The target is the 23S rRNA (pseudouridine(1915)-N(3))-methyltransferase RlmH from Eubacteriales.

Target sequence: MQIKLIVVGNVKETFYQNKIEEFQKQINKKISIQLICLKDESIPKQTSETVIRKIKETEGEKILSQIQNTDYVAALCIDGKKMDNSKIKKSIATAEQRGKSSIAFVIGGSLGLSDAVVKRADEKISFSNMTFPHQLMRVMLMEVLADTICGK

Starting nanobody, numbered sequentially along the chain: QVQLQESGGGLVQAGGSLRLSCAASGRTSILSNVGWFRQAPGKEREFVATVHFPEDFIVYADFVKGRFTLSRDNAKNMVYLQMNSLKPEDTAVYYCGASTSGSARIRKSEVNYWGQGTQVTVSS

All structures and binding outcomes here are computed predictions, not experimental measurements.

## Step 1: F57L+V59N+S101G+G102D

The F57L+V59N+S101G+G102D variant is predicted to associate with the target far less readily than the starting design. In the binder's CDR2, F57 originally rests against target I43, K45 and L111, and V59 against target S48 and I52. In CDR3, the backbones of S101 and G102 hydrogen-bond to target T131. The variant cannot be placed reliably, so its contacts are unknown. Poorer hydrophobic packing is plausible, but no single replacement can be blamed.

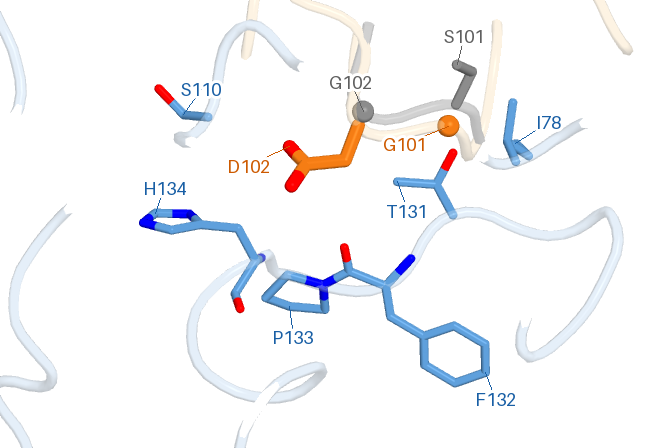
G102D and S101G laid onto the earlier pose near target T131, F132 and H134, with old side chains gray, new ones orange and target residues blue. The close-ups each come from a single predicted structure, whose polar contacts are dashed; a bond that most other predictions lack is treated as absent in the text.

## Step 2: S101K+G102N

After S101K+G102N, the predicted affinity is lower. Two small binder residues whose backbones bond to target T131 give way to larger ones, and no dependable binding geometry emerges. The added bulk, or the loss of glycine's flexibility, may hinder that close approach.

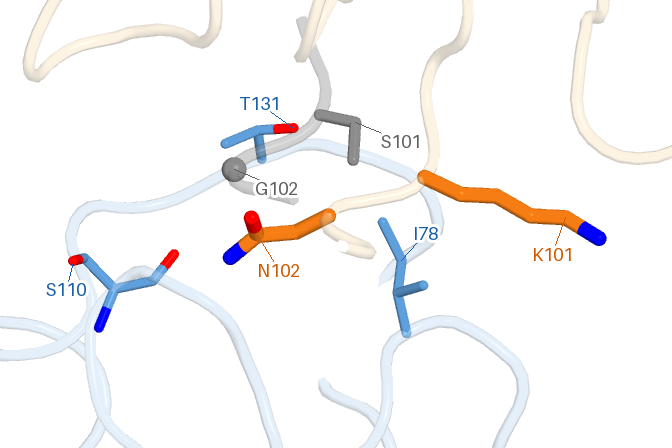
G102N and S101K beside target I78, S110 and T131.

## Step 3: A104V

The A104V variant is predicted to be about as good a binder as the starting design. Alanine and valine both lie against target L111, so the two extra methyl groups find no new partner. The replacement is not kept at this step.

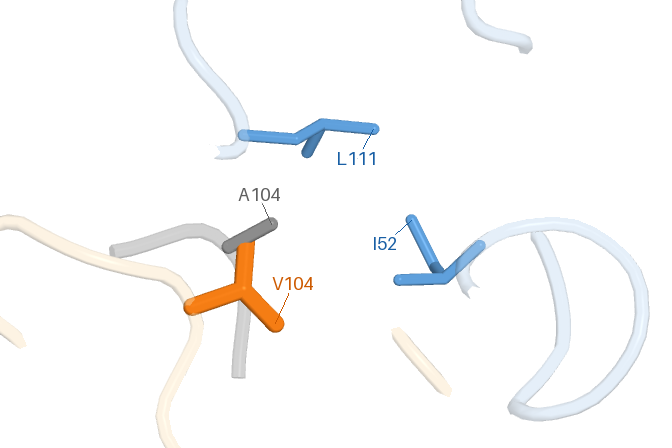
A104V with target I52 and L111.

## Step 4: A104S

In the model, the A104S variant engages the target about as strongly as the starting design does. Serine keeps alanine's contact with target L111 and adds hydrogen bonds to that residue's backbone and to target K56. Elsewhere, binder S32 bonds to target T131, and binder R105 forms a salt bridge with target D115. These polar contacts may only repay the cost of shedding water. The starting design stays.

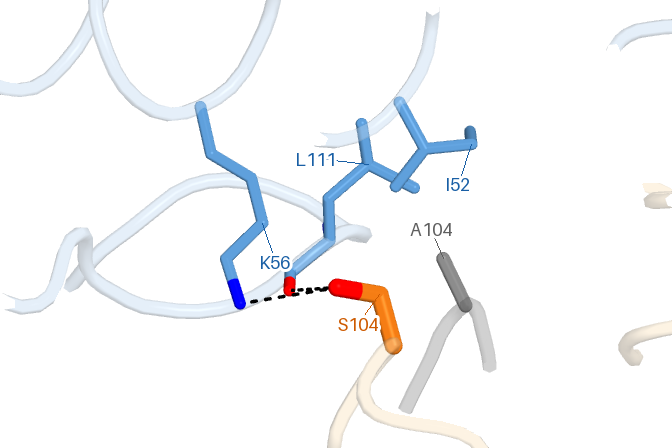
A104S with target I52, K56 and L111.

## Step 5: I58R+T100I

If I58R+T100I is tested, it is expected to come out behind the starting design. Binder I58 pairs its backbone with target K45 and T47 while leaning on Q46, and the backbone of binder T100 bonds to target T131. The variant's position is too uncertain to assign contacts. Arginine may be unwelcome near the positive target K45, although its effect cannot be separated from that of T100I.

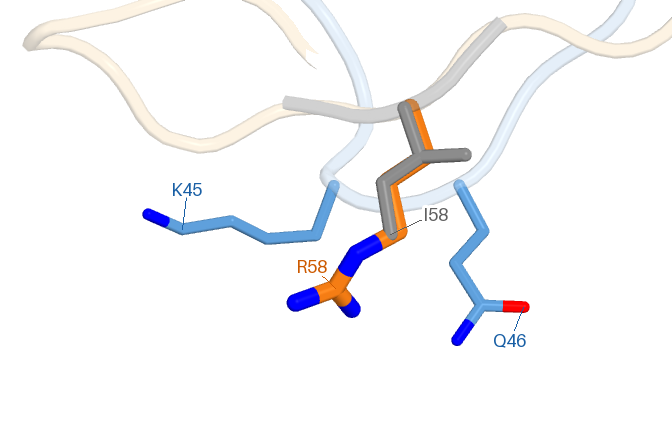
I58R next to target K45 and Q46.

## Step 6: E55Y

The expected effect of E55Y on affinity is strongly detrimental. Binder E55, in CDR2, only grazes target K45 and S110, and the tyrosine variant has no trustworthy placement. Such light contacts do not explain so large a loss, though a bulky, rigid ring may fit poorly here.

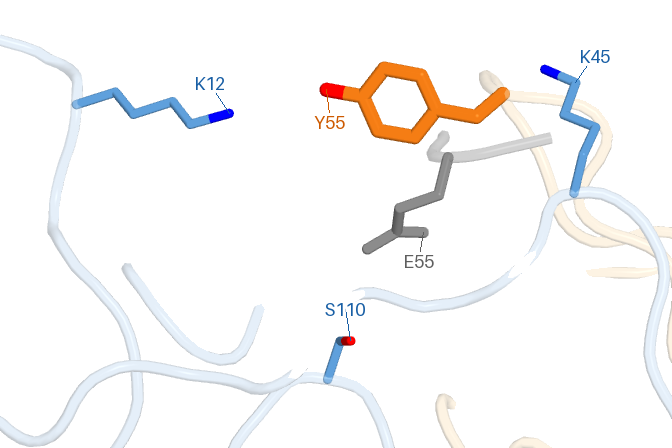
E55Y laid onto the earlier pose, with target K12, K45 and S110.

## Step 7: I58T+V59N

The I58T+V59N variant is predicted to associate far less readily than the starting design, which remains the best design so far. Both replacements put polar groups where nonpolar side chains meet target Q46, S48 and I52. The new contacts cannot be determined. A reasonable inference is that this binder segment needs hydrophobic support for its backbone pairing with target K45 and T47.

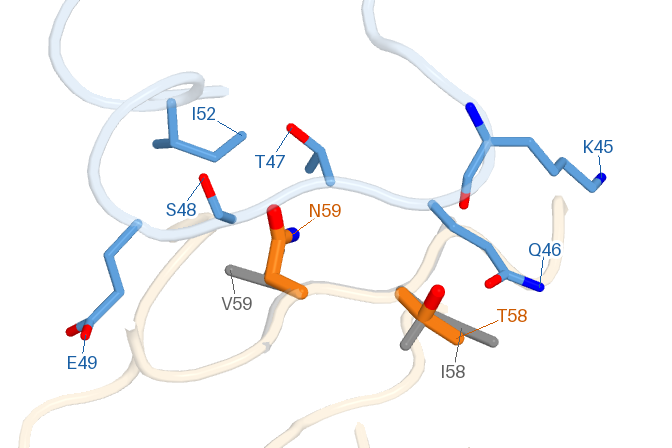
I58T and V59N laid onto the earlier pose, along target K45 to E49 and I52.

## Step 8: F57R+R105W

After F57R+R105W, the predicted affinity is higher, and this becomes the best design so far. Binder R57 still lies along target I43 and K45, and it trades phenylalanine's contact with target L111 for a hydrogen bond to the backbone of target P44. In CDR3, R105 has no steady partner, whereas W105 settles against target E49 and I52. Binder A104 also shifts from target L111 to S110. The broad indole ring may help by covering part of the target helix, but either replacement could supply the gain.

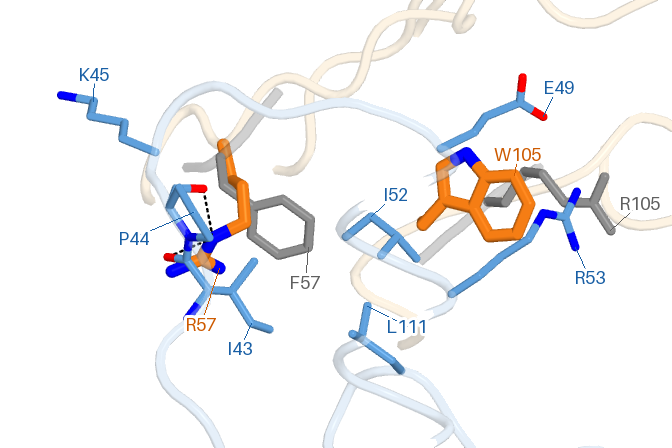
F57R and R105W with target I43, P44, K45, E49 and I52.

## Step 9: R57F+S103Y

The R57F+S103Y variant is a better predicted binder than the best design so far, and it is carried forward. The restored F57 gives up the hydrogen bond and rests on target I43, P44 and K45. Binder S103 merely brushes target S110 and L111, while Y103 spreads across target I78, L111 and G112, suggesting that the ring fills space serine leaves empty. The design now differs from the start only by S103Y+R105W, so its progress does not require arginine at binder position 57.

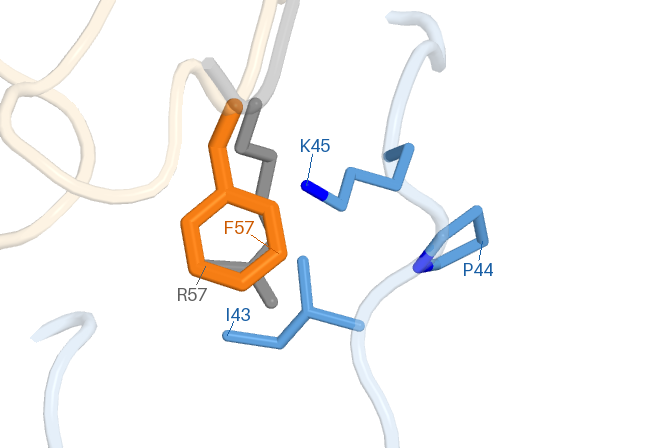
R57F against target I43, P44 and K45.

## Step 10: E55R+S99T+A104V+R107S

The E55R+S99T+A104V+R107S variant is computed to engage the target more strongly, and all four replacements are kept. Binder position 55 reverses its charge but retains its backbone hydrogen bond to target K45. V104 preserves alanine's backbone pairing with target S110 and moves its packing to target L111. Neither T99 nor S107 has a steady partner, and binder V59 loses a contact with target T47. These small shifts do not identify the source of the gain. Since A104V alone is neutral in step 3, any benefit from it would depend on the surrounding sequence.

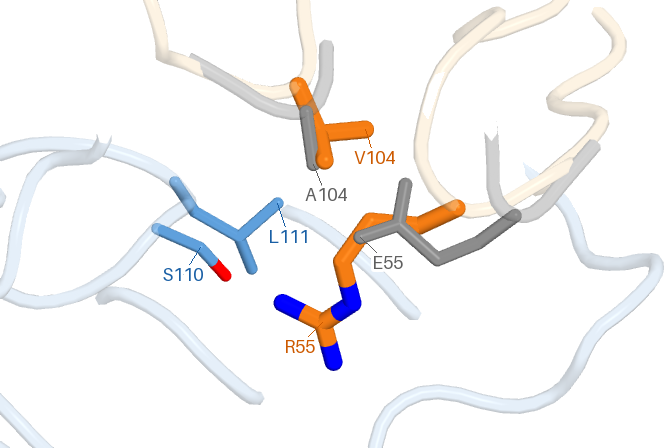
A104V and E55R with target S110 and L111.

## Step 11: R55Q+D56Y+Y103F+W105F

If tested, R55Q+D56Y+Y103F+W105F is expected to finish behind the best design so far. Binder Q55 lacks the backbone bond to target K45, and position 56 only skims that lysine before and after. F103 keeps tyrosine's contacts with target I78, S110, G112, M130 and H134 and adds G109. F105 loses the contact that tryptophan now makes with target I78. The visible losses are thus at binder positions 55 and 105, though neither is isolated.

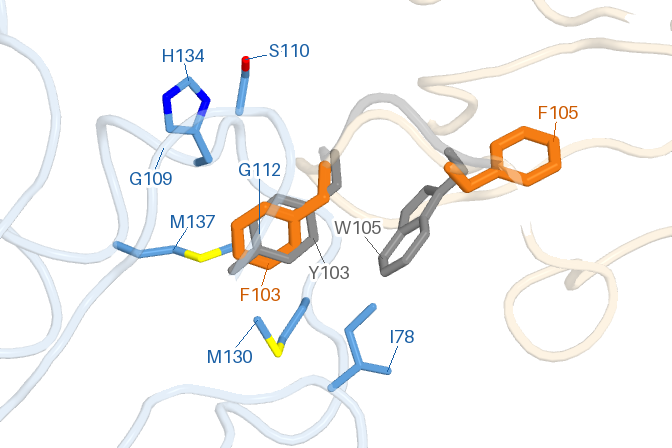
Y103F and W105F among target I78, G109, S110, G112, M130 and H134.

## Step 12: F57Y+I58G

The predicted effect of F57Y+I58G on affinity is detrimental, and the pair is dropped. Tyrosine meets target I43, P44 and K45 just as phenylalanine does. Glycine maintains the backbone pairing with target K45 and T47 but has no side chain to lay against Q46. That missing contact and a floppier backbone may account for the loss, although the added hydroxyl could also matter.

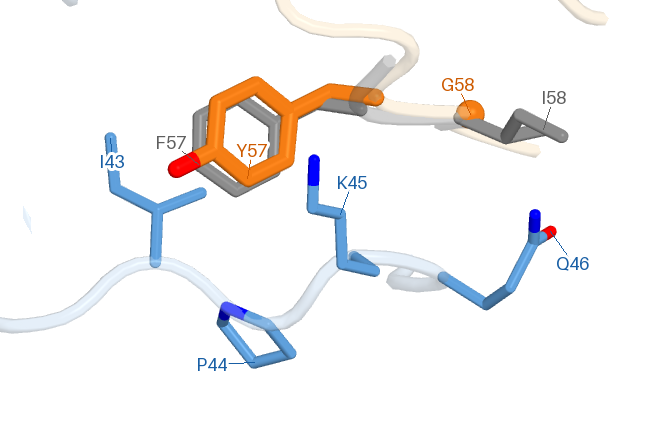
F57Y and I58G along target I43, P44, K45 and Q46.

## Step 13: T100V+I106F

The T100V+I106F variant is modelled as associating less readily than the best design so far. Binder T100 sits lightly against target M130 and T131, whereas V100 and its neighbour S101 form backbone hydrogen bonds to target T131. F106 loses isoleucine's contact with target E49, which binder W105 picks up. The contacts do not readily explain the decline, and new hydrogen bonds evidently do not guarantee an improvement.

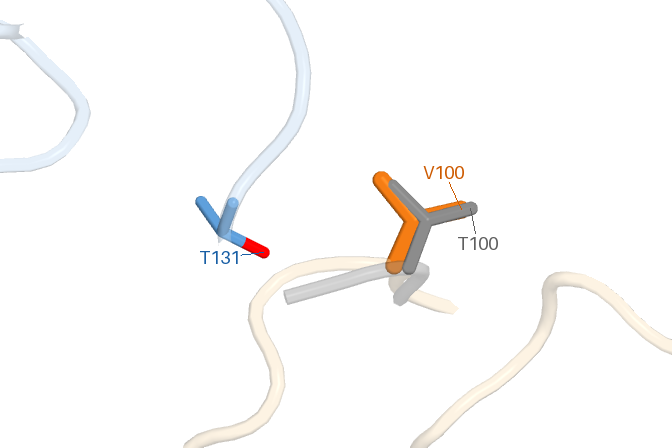
T100V beside target T131.

## Step 14: V59Y+E110Q

After V59Y+E110Q, the computed affinity is much lower, so neither replacement is kept. Binder V59 fits against target S48 and I52, while Y59 reaches target T47, E49 and I52. Binder position 110 touches target I78 with or without its charge, and binder W105 gains a contact with target L111. Tyrosine may be too large for the closely paired CDR2 segment, but the lost charge could contribute.

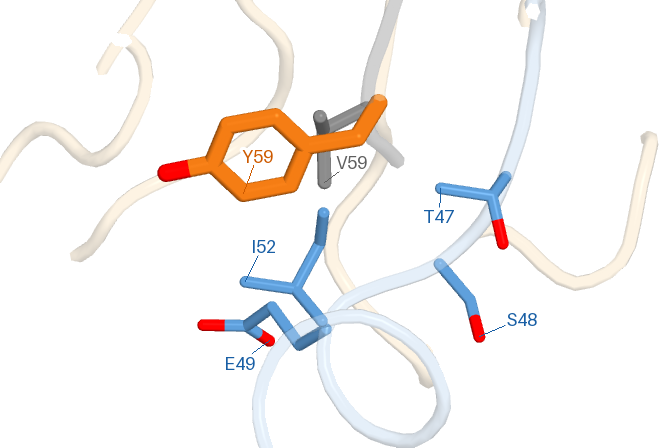
V59Y with target T47, S48, E49 and I52.

## Step 15: W105M

The W105M variant is predicted to be a better binder and becomes the best design so far. Tryptophan leans on target I78, whereas methionine has no lasting target contact. The gains appear in CDR2, where binder R55 forms a salt bridge with target D40, bonds to the backbone of target E41 and lies against target I43. In exchange, R55 releases target K45 and binder F57 leaves target P44. This single replacement earns the credit, perhaps because a slimmer, flexible side chain lets the binder settle differently.

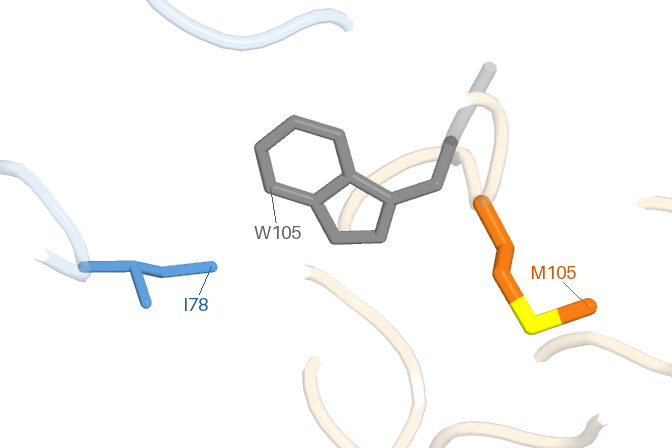
W105M near target I78.

## Step 16: D56T+F57P+V104I+I106V

The D56T+F57P+V104I+I106V variant is predicted to engage the target far less strongly than the best design so far. T56 loses aspartate's salt bridge with target K45. P57 retains target I43 but not K45 or L111, and binder R55 loses its bond to target E41. In CDR3, I104 keeps valine's contacts and position 106 stays peripheral. The damage therefore seems to lie in CDR2, and new contacts from binder V59 and T100 to target T47 and T131 do not offset it.

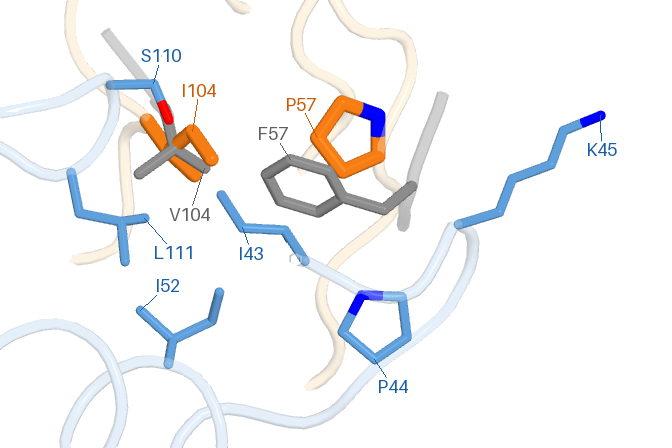
F57P and V104I with target I43, K45, S110 and L111.

## Step 17: F57M+S101G

If F57M+S101G is tested, it is expected to fall far behind the best design so far. Methionine reaches target I43 and K45 but misses L111, and glycine loses serine's faint contacts with target M130, F132 and H134. Binder R55 also lets go of target D40, E41 and I43, although binder V59 gains target T47 and binder Y103 gains target L111. Both replacements add flexibility, so either might unsettle the loops.

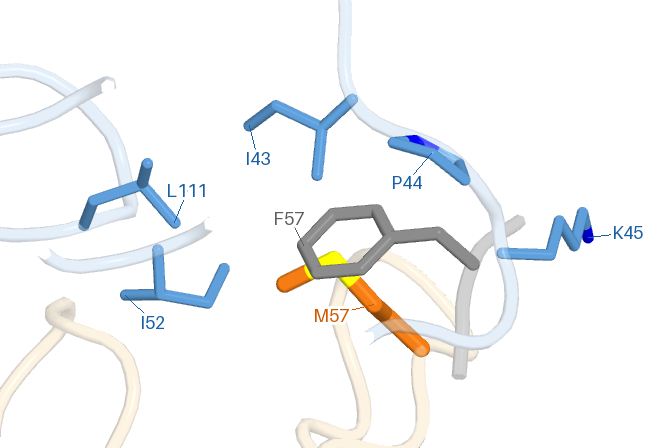
F57M with target I43, P44, K45, I52 and L111.

## The overall best design

The design from step 15 is the overall best, with far better predicted binding than the start. It carries E55R+S99T+S103Y+A104V+R105M+R107S.

Final sequence: QVQLQESGGGLVQAGGSLRLSCAASGRTSILSNVGWFRQAPGKEREFVATVHFPRDFIVYADFVKGRFTLSRDNAKNMVYLQMNSLKPEDTAVYYCGATTSGYVMISKSEVNYWGQGTQVTVSS

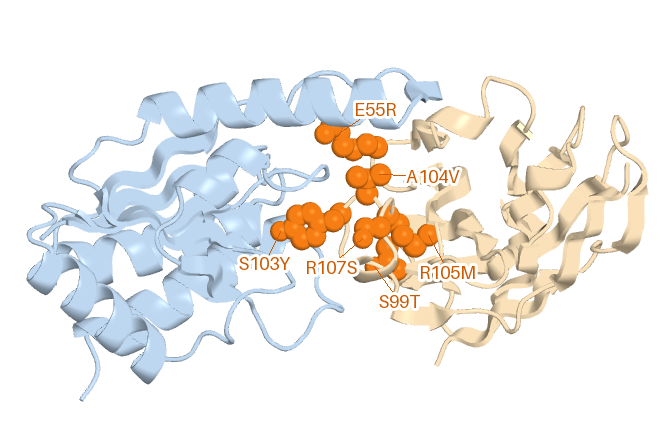
The whole final complex, with the target pale blue, the binder pale orange and side chains that differ from the start as orange spheres.

## What this target wants from a binder

The predictions favor a binder that pairs the backbone of I58 and Y60 with target K45, T47 and E49, supported by binder F47 and D62 at target E49 and T50. Around this pairing they favor hydrophobic binder side chains: phenylalanine at 57, spanning target I43, K45 and L111, isoleucine at 58 and a compact valine at 59. Complementary charges sit alongside, with binder R55 meeting target D40 and binder D56 meeting target K45.

In CDR3, the favored design lays an aromatic Y103 across target G109, S110, G112, H134 and M137. A small side chain suits binder position 104, where valine pairs its backbone with target S110 and touches target L111. Binder T100 bonds to the backbone of target M130, and in this setting methionine is preferred to tryptophan at binder position 105.

The clearest thing to avoid is tyrosine at binder position 55, which fares badly on its own. With less certainty, because the replacements come in groups, the predictions also disfavor leucine, methionine or proline at 57, polar residues or glycine at 58, asparagine or tyrosine at 59, and the changes tried in the binder's T100, S101 and G102.